# Mutating a minibinder against a TIGR02646 family protein

The target is a TIGR02646 family protein from Pseudomonadota, possibly a single domain of it.

Target sequence: MIKVERPKGSTPKGLVRKGLAELKKHRDLDPKDRKFKAYSDDPVKEKLAELFGRKCMFCESLLAGSQPGDVEHYRPKGKVVICPKTKDAPAQHAAGYYWLAAKWPNLLLSCADCNRPRTQDDCDGNARVIGKANFFPLADETKRASGPWFVLREEPLLLNPCIDDPADHLVFLDDGRVQARLIDGAPSRKGEASIYYLGLARAELLQMRARHARMVRAAIRHTVDALEEHRDPGADLEDLVAFLDPKEAYVGFSRMLINKYMGKYIAALNLPV

Starting minibinder: MELEEFLPYKPYFMAILRKELPKLDEDRLDYILAMIAWVSEDMDQFEELFEEYVEEKKKELAAQ

A model of the two together, with the target as the first chain:
Amino acid sequence: MIKVERPKGSTPKGLVRKGLAELKKHRDLDPKDRKFKAYSDDPVKEKLAELFGRKCMFCESLLAGSQPGDVEHYRPKGKVVICPKTKDAPAQHAAGYYWLAAKWPNLLLSCADCNRPRTQDDCDGNARVIGKANFFPLADETKRASGPWFVLREEPLLLNPCIDDPADHLVFLDDGRVQARLIDGAPSRKGEASIYYLGLARAELLQMRARHARMVRAAIRHTVDALEEHRDPGADLEDLVAFLDPKEAYVGFSRMLINKYMGKYIAALNLPV
Amino acid sequence: MELEEFLPYKPYFMAILRKELPKLDEDRLDYILAMIAWVSEDMDQFEELFEEYVEEKKKELAAQ
Repeated sequence: MIKVERPKGSTPKGLVRKGLAELKKHRDLDPKDRKFKAYSDDPVKEKLAELFGRKCMFCESLLAGSQPGDVEHYRPKGKVVICPKTKDAPAQHAAGYYWLAAKWPNLLLSCADCNRPRTQDDCDGNARVIGKANFFPLADETKRASGPWFVLREEPLLLNPCIDDPADHLVFLDDGRVQARLIDGAPSRKGEASIYYLGLARAELLQMRARHARMVRAAIRHTVDALEEHRDPGADLEDLVAFLDPKEAYVGFSRMLINKYMGKYIAALNLPV
Repeated sequence: MELEEFLPYKPYFMAILRKELPKLDEDRLDYILAMIAWVSEDMDQFEELFEEYVEEKKKELAAQ
């Protein structure tokens, strides 16, 4: 996950008016009868892919025909599941953020694995139910908005790459494992919640980041060897710059590897880490 | 536009809604205002959508 910028005036045409038409009906409907279609129009997904690349905005895995991804709500539109404080307590529910269903800043491009709960192996081989689903944890559940007003009083624990800098909350290890960054000696709450609910530590994602790391380390080594031998690094430097493209796979992890292993050459080459 | 950034303007637009749509209760007027504010990207778009909605709603209520 990397910090990205959503440009002013980037809202897909028709999203505002279609969203407004839906909201006109929603107040008088039972929550189960609310229809949300404006966010799923093809121009919305196409615009997200144009701005942020054809990748999951959370885990940065590339999206392809077999894993096309979808338009997802940062704040869930239909309902919110509140995690119980104890293992034995029943799950609580809150009304969904139906007024944000077509709000452009609330729309992200996500892979199926970050979004839906499913049984997956973690990095230790233990089966777990992993995915964001309808979870939207707050630092203080008493501040949850009960209606359209005062949403800014909420302190969300899930990282939003359009608002937060994920590098302040997440750290990668050389093998592609992800951990919450320590803040004043304690794990970042946003880092921990994002790893847990988005499943950022899942075994399949670790394997993909580990494969990616081999390619990045090879380009680093070849570039450094060329520079130490006073040769033009040529294509190897071009490959490093390509790995740092904000639309590329696993850019947050690539930045960590390059920062760690390029040393003095980062500044000398003006690498965009 | 963030809804809290709109809040300083809320009393002005609520006064317009009370005058233009006197048959509607405060909860409905509050929802109308919030709904248009949430979909709007800026104040210029809000004002455009607000004027359009109010005129449409006046015609709808007059036809009842």

All structures and binding outcomes below come from computation, and none has been measured.

## 1. M35Y

The starting design is the first template, and with M35Y its computed binding goes down sharply. Binder M35, on helix 2, lies against L20, L23 and K24 of a target helix. The tyrosine candidate cannot be placed reliably on the target, so its contacts are unknown. A rigid, bulky ring probably does not fit where flexible methionine does. The template keeps M35.

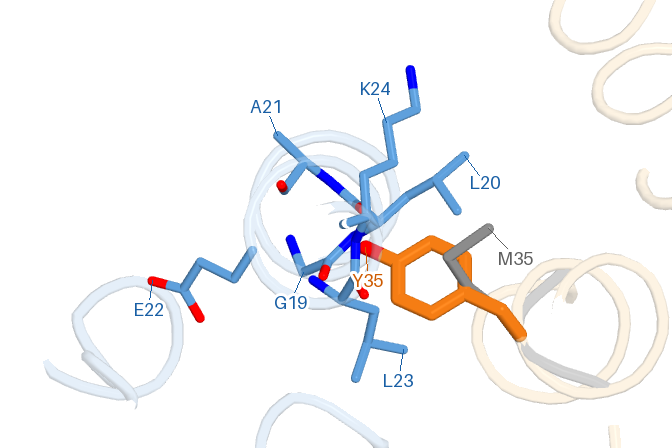
M35Y overlaid on the template's pose beside target G19 through K24, with the old side chain in gray, the new one in orange and target residues in blue. These views use one predicted model apiece and draw its polar contacts as dashes; only those that persist from model to model count as bonds in the text.

## 2. Q45F

Q45F gives a poorer predicted binder. The glutamine, on binder helix 3, rests against target V16, and so does the phenylalanine. Elsewhere, binder A37 picks up a contact with target W149. A hydrophobic ring beside a valine looks reasonable, and these contacts do not explain the decline. The mutation is dropped.

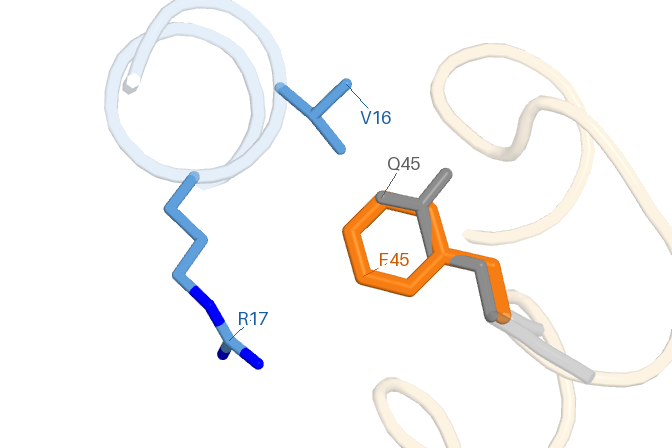
Q45F with target V16 and R17.

## 3. E52V

E52V is predicted to be strongly deleterious. In the template, E52 on helix 3 forms a salt bridge with target R17, whereas the valine candidate has no dependable bound structure. Valine cannot pair with the arginine's charge, and its β-branched side chain is less suited to a helix, so either effect may contribute. E52 stays.

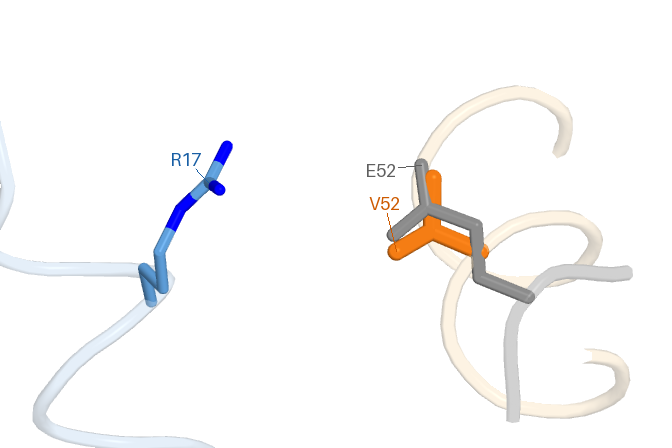
E52V with target R17.

## 4. Y53D

With Y53D, the candidate is expected to be a much weaker binder. Y53, also on binder helix 3, lies against target K24, and the aspartate version yields no trustworthy placement. An acid near a lysine might seem attractive, but much of a lysine side chain is hydrocarbon. The likely lesson is that a broad ring suits this spot better than a short, charged group. The template is unchanged.

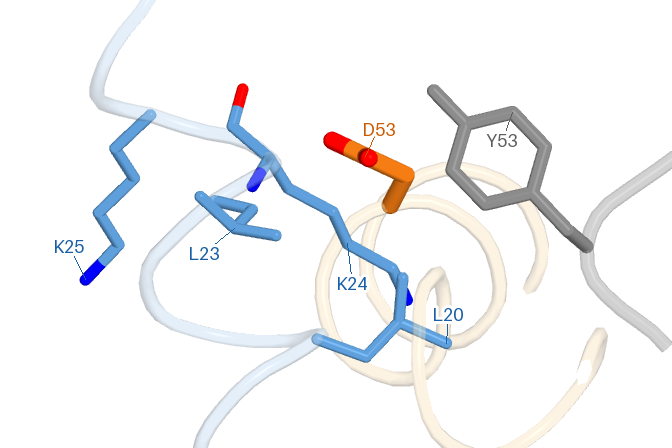
Y53D overlaid on the template's pose, with target L20, L23, K24 and K25.

## 5. I32M

I32M leaves computed binding about where it was. Neither side chain at this helix 2 position keeps a consistent contact with the target in this comparison, which fits a tolerated exchange of hydrophobic residues. Binder M35 loses its contact with target L20 at no evident cost. The template retains isoleucine.

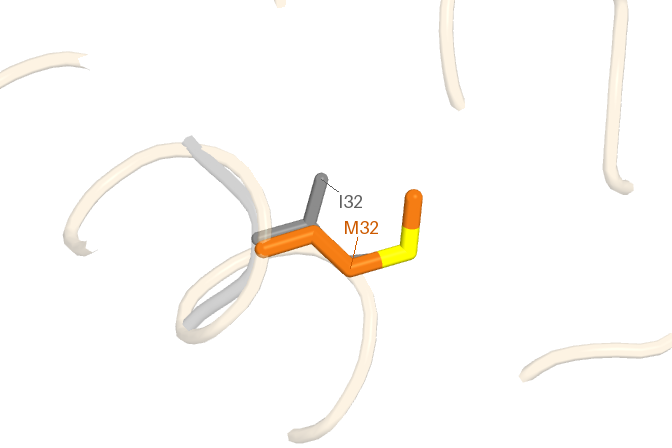
I32M, with no target residue near enough to draw.

## 6. Q45S

Computed binding goes down with Q45S. Binder Q45 reaches target V16, while the shorter serine makes no lasting contact with the target. Lost reach cannot be the whole story at this position, since phenylalanine touches V16 and also fares worse. Glutamine may offer a useful combination of length, flexibility and polarity, and it is kept.

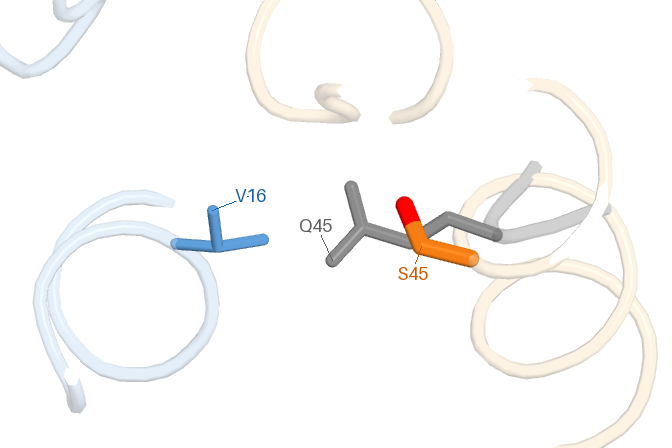
Q45S with target V16.

## 7. A37F

A37F makes a far better predicted binder. In the template, A37 on helix 2 has no consistent target partner, but phenylalanine reaches W149 in a target loop. Binder L3, F6, K10, D30 and A34 already gather around that tryptophan, and another ring plausibly buries more of its large, flat surface.

Binder S40 also gains a backbone hydrogen bond to target K103, while the salt bridge between binder E48 and target R17 disappears. This candidate becomes the template.

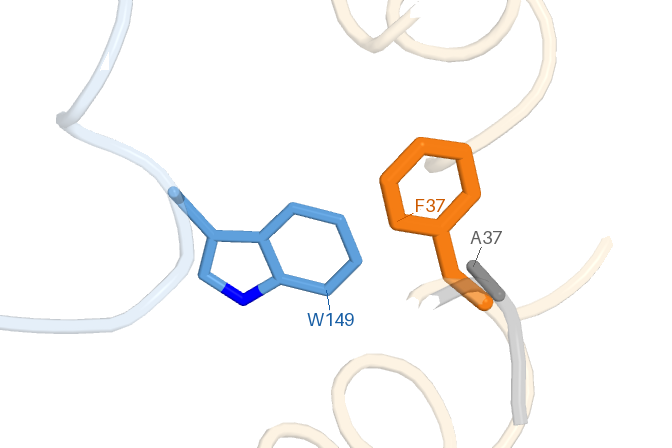
A37F with target W149.

## 8. S40T

On the A37F template, S40T is predicted to be deleterious. Position 40 sits in the binder loop between helices 2 and 3, and both residues make the backbone hydrogen bond to target K103. The contacts therefore offer no explanation, although threonine's extra methyl group might suit the turn less well. Serine remains.

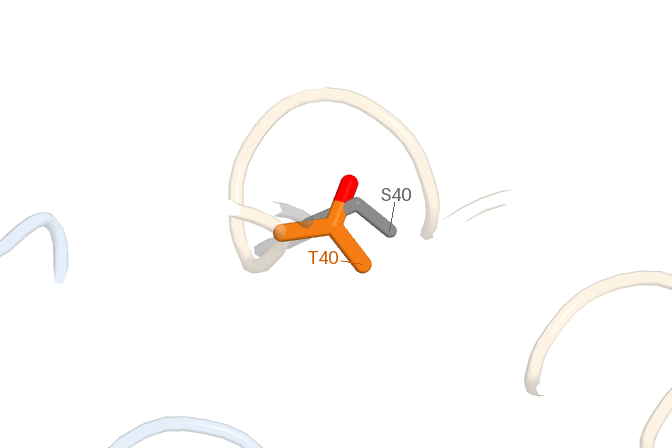
S40T, with no target residue close enough to be shown.

## 9. M35A

Computed binding goes up with M35A. Binder M35 touches target L20, L23 and K24, whereas alanine keeps only L23. In exchange, binder I36 and L49 gain contacts with target L20 relative to the template.

Taken with the large predicted loss for tyrosine, this suggests that space at position 35 is tight, and that a small residue lets its neighbors settle against the target helix. The template now carries both M35A and A37F.

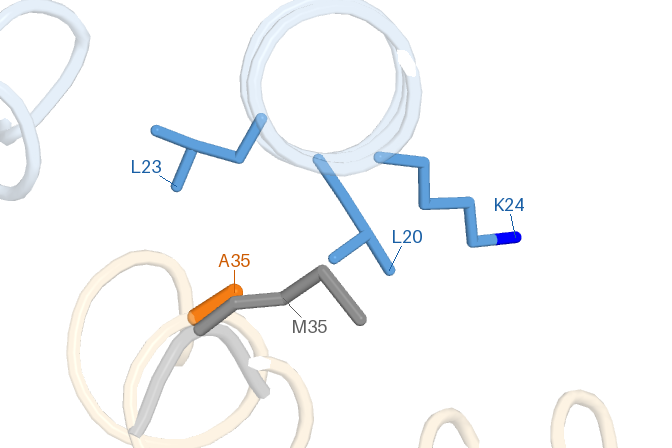
M35A with target L20, L23 and K24.

## 10. E4L

E4L is predicted to be neutral. Glutamate and leucine at this position on binder helix 1 both touch target L152, and binder L49 adds a contact with target R17. Pairing two leucines brings no apparent reward, perhaps because the contact is too peripheral to bury much surface. The mutation is not carried forward.

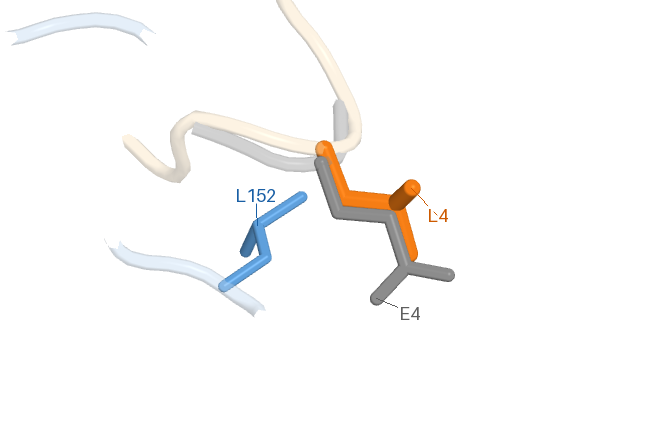
E4L with target L152.

## 11. E41D

The E41D candidate is expected to bind about as well as the template. E41, in the binder loop after helix 2, rests against target T11 and hydrogen bonds to it. Aspartate preserves both interactions despite its shorter side chain, which probably explains the tolerance. The template keeps glutamate.

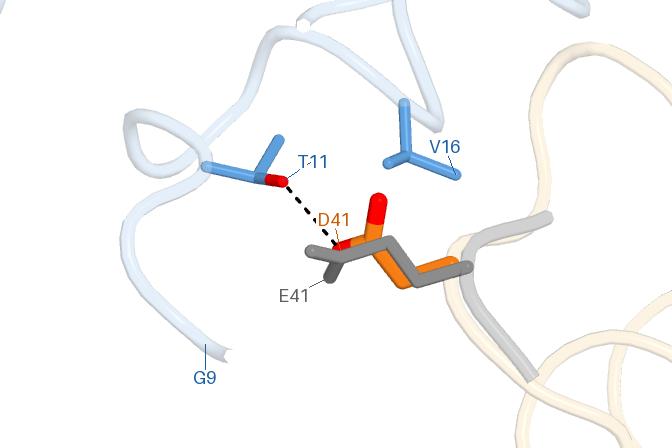
E41D with target G9, T11 and V16.

## 12. L3F

L3F produces a much poorer predicted binder. L3, on binder helix 1, contacts target W149 and L152, and phenylalanine has the same partners. Around it, binder E4 loses touch with target L152, while binder L49 and Y53 gain contacts with target R17 and L20, respectively.

These changes do not clearly account for so large a drop. One possibility is that the ring crowds the cluster around the tryptophan and shifts how the binder sits. L3 is retained.

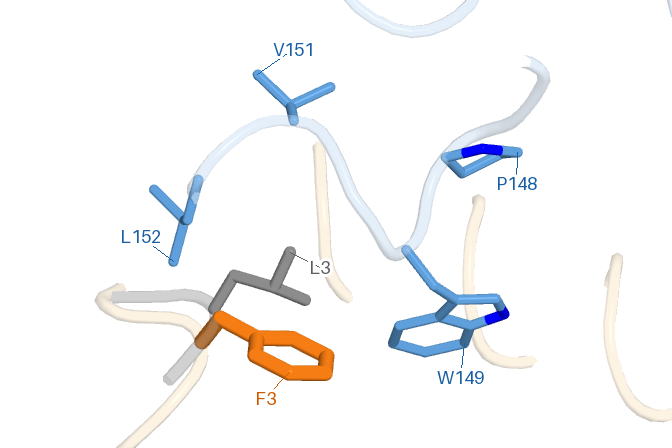
L3F with target P148, W149, V151 and L152.

## 13. W38A

With W38A, computed binding goes down steeply. Binder W38, on helix 2, nestles among target W99, L100, P148 and V151. It also hydrogen bonds to the backbone of target P148 and makes a backbone hydrogen bond to target K103.

Alanine keeps only the W99 contact, and a new contact between binder Y53 and target L20 does not make up the difference. Tryptophan appears to be an anchor here, filling a hydrophobic pocket while offering its ring NH as a hydrogen bond donor. It stays in the template.

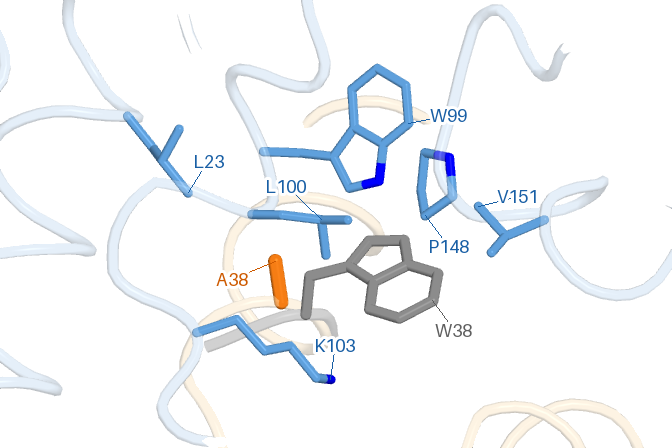
W38A with target L23, W99, L100, K103, P148 and V151.

## 14. D27A

D27A has essentially no effect on computed binding. This residue on binder helix 2 only grazes target R27, whether it is aspartate or alanine. The opposite charges form no salt bridge in the template, so there is presumably little to lose. The mutation is not adopted.

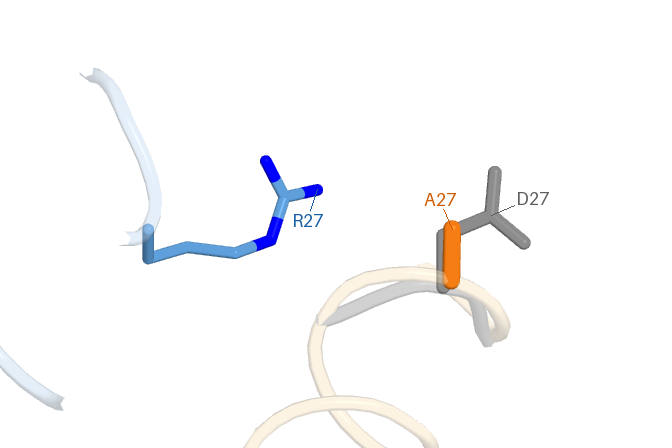
Binder mutation D27A with target R27.

## 15. E4D

For E4D, the prediction is neutral. The shorter acid on binder helix 1 touches target L152, just as glutamate does. Since leucine is tolerated too, neither charge nor exact length seems to matter much here. The template keeps E4.

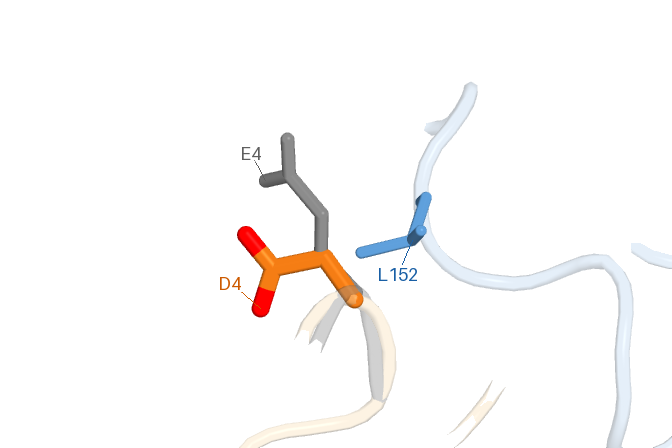
E4D with target L152.

## The resulting design

The best design overall combines M35A and A37F. It is a far better predicted binder than the starting design, and its interface is modelled with confidence.

Final sequence: MELEEFLPYKPYFMAILRKELPKLDEDRLDYILAAIFWVSEDMDQFEELFEEYVEEKKKELAAQ

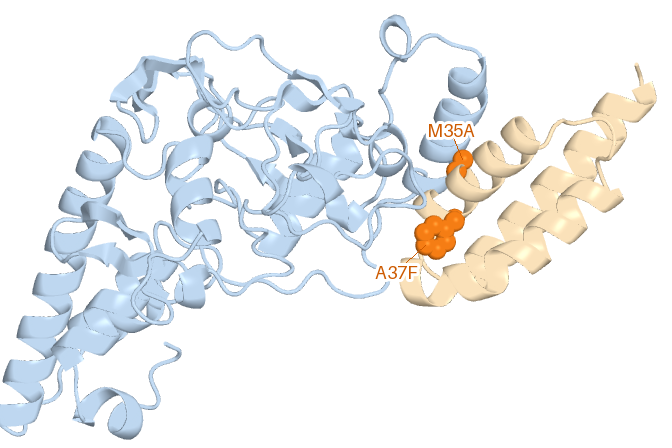
The whole final complex, with the target in pale blue, the binder in pale orange and the changed side chains, A35 and F37, as orange spheres.

## What this target wants from a binder

The predictions favor an interface built around binder helix 2, with tryptophan at 38 to fill the pocket lined by target W99, L100, P148 and V151, and phenylalanine at 37 to cover target W149. Binder position 35 does best with a small side chain facing target L23: alanine beats methionine, and tyrosine is strongly disfavored.

On binder helix 3, the predictions favor keeping the acidic E52 opposite target R17, the aromatic Y53 against target K24, and Q45 beside target V16. Valine at 52, aspartate at 53, and phenylalanine or serine at 45 all lower computed binding.

Elsewhere in the binder, they favor leucine over phenylalanine at 3 and serine over threonine at 40, so extra bulk can be costly even when a residue keeps its partners. Binder positions 4, 27 and 41 tolerate the substitutions tried, with no predicted gain.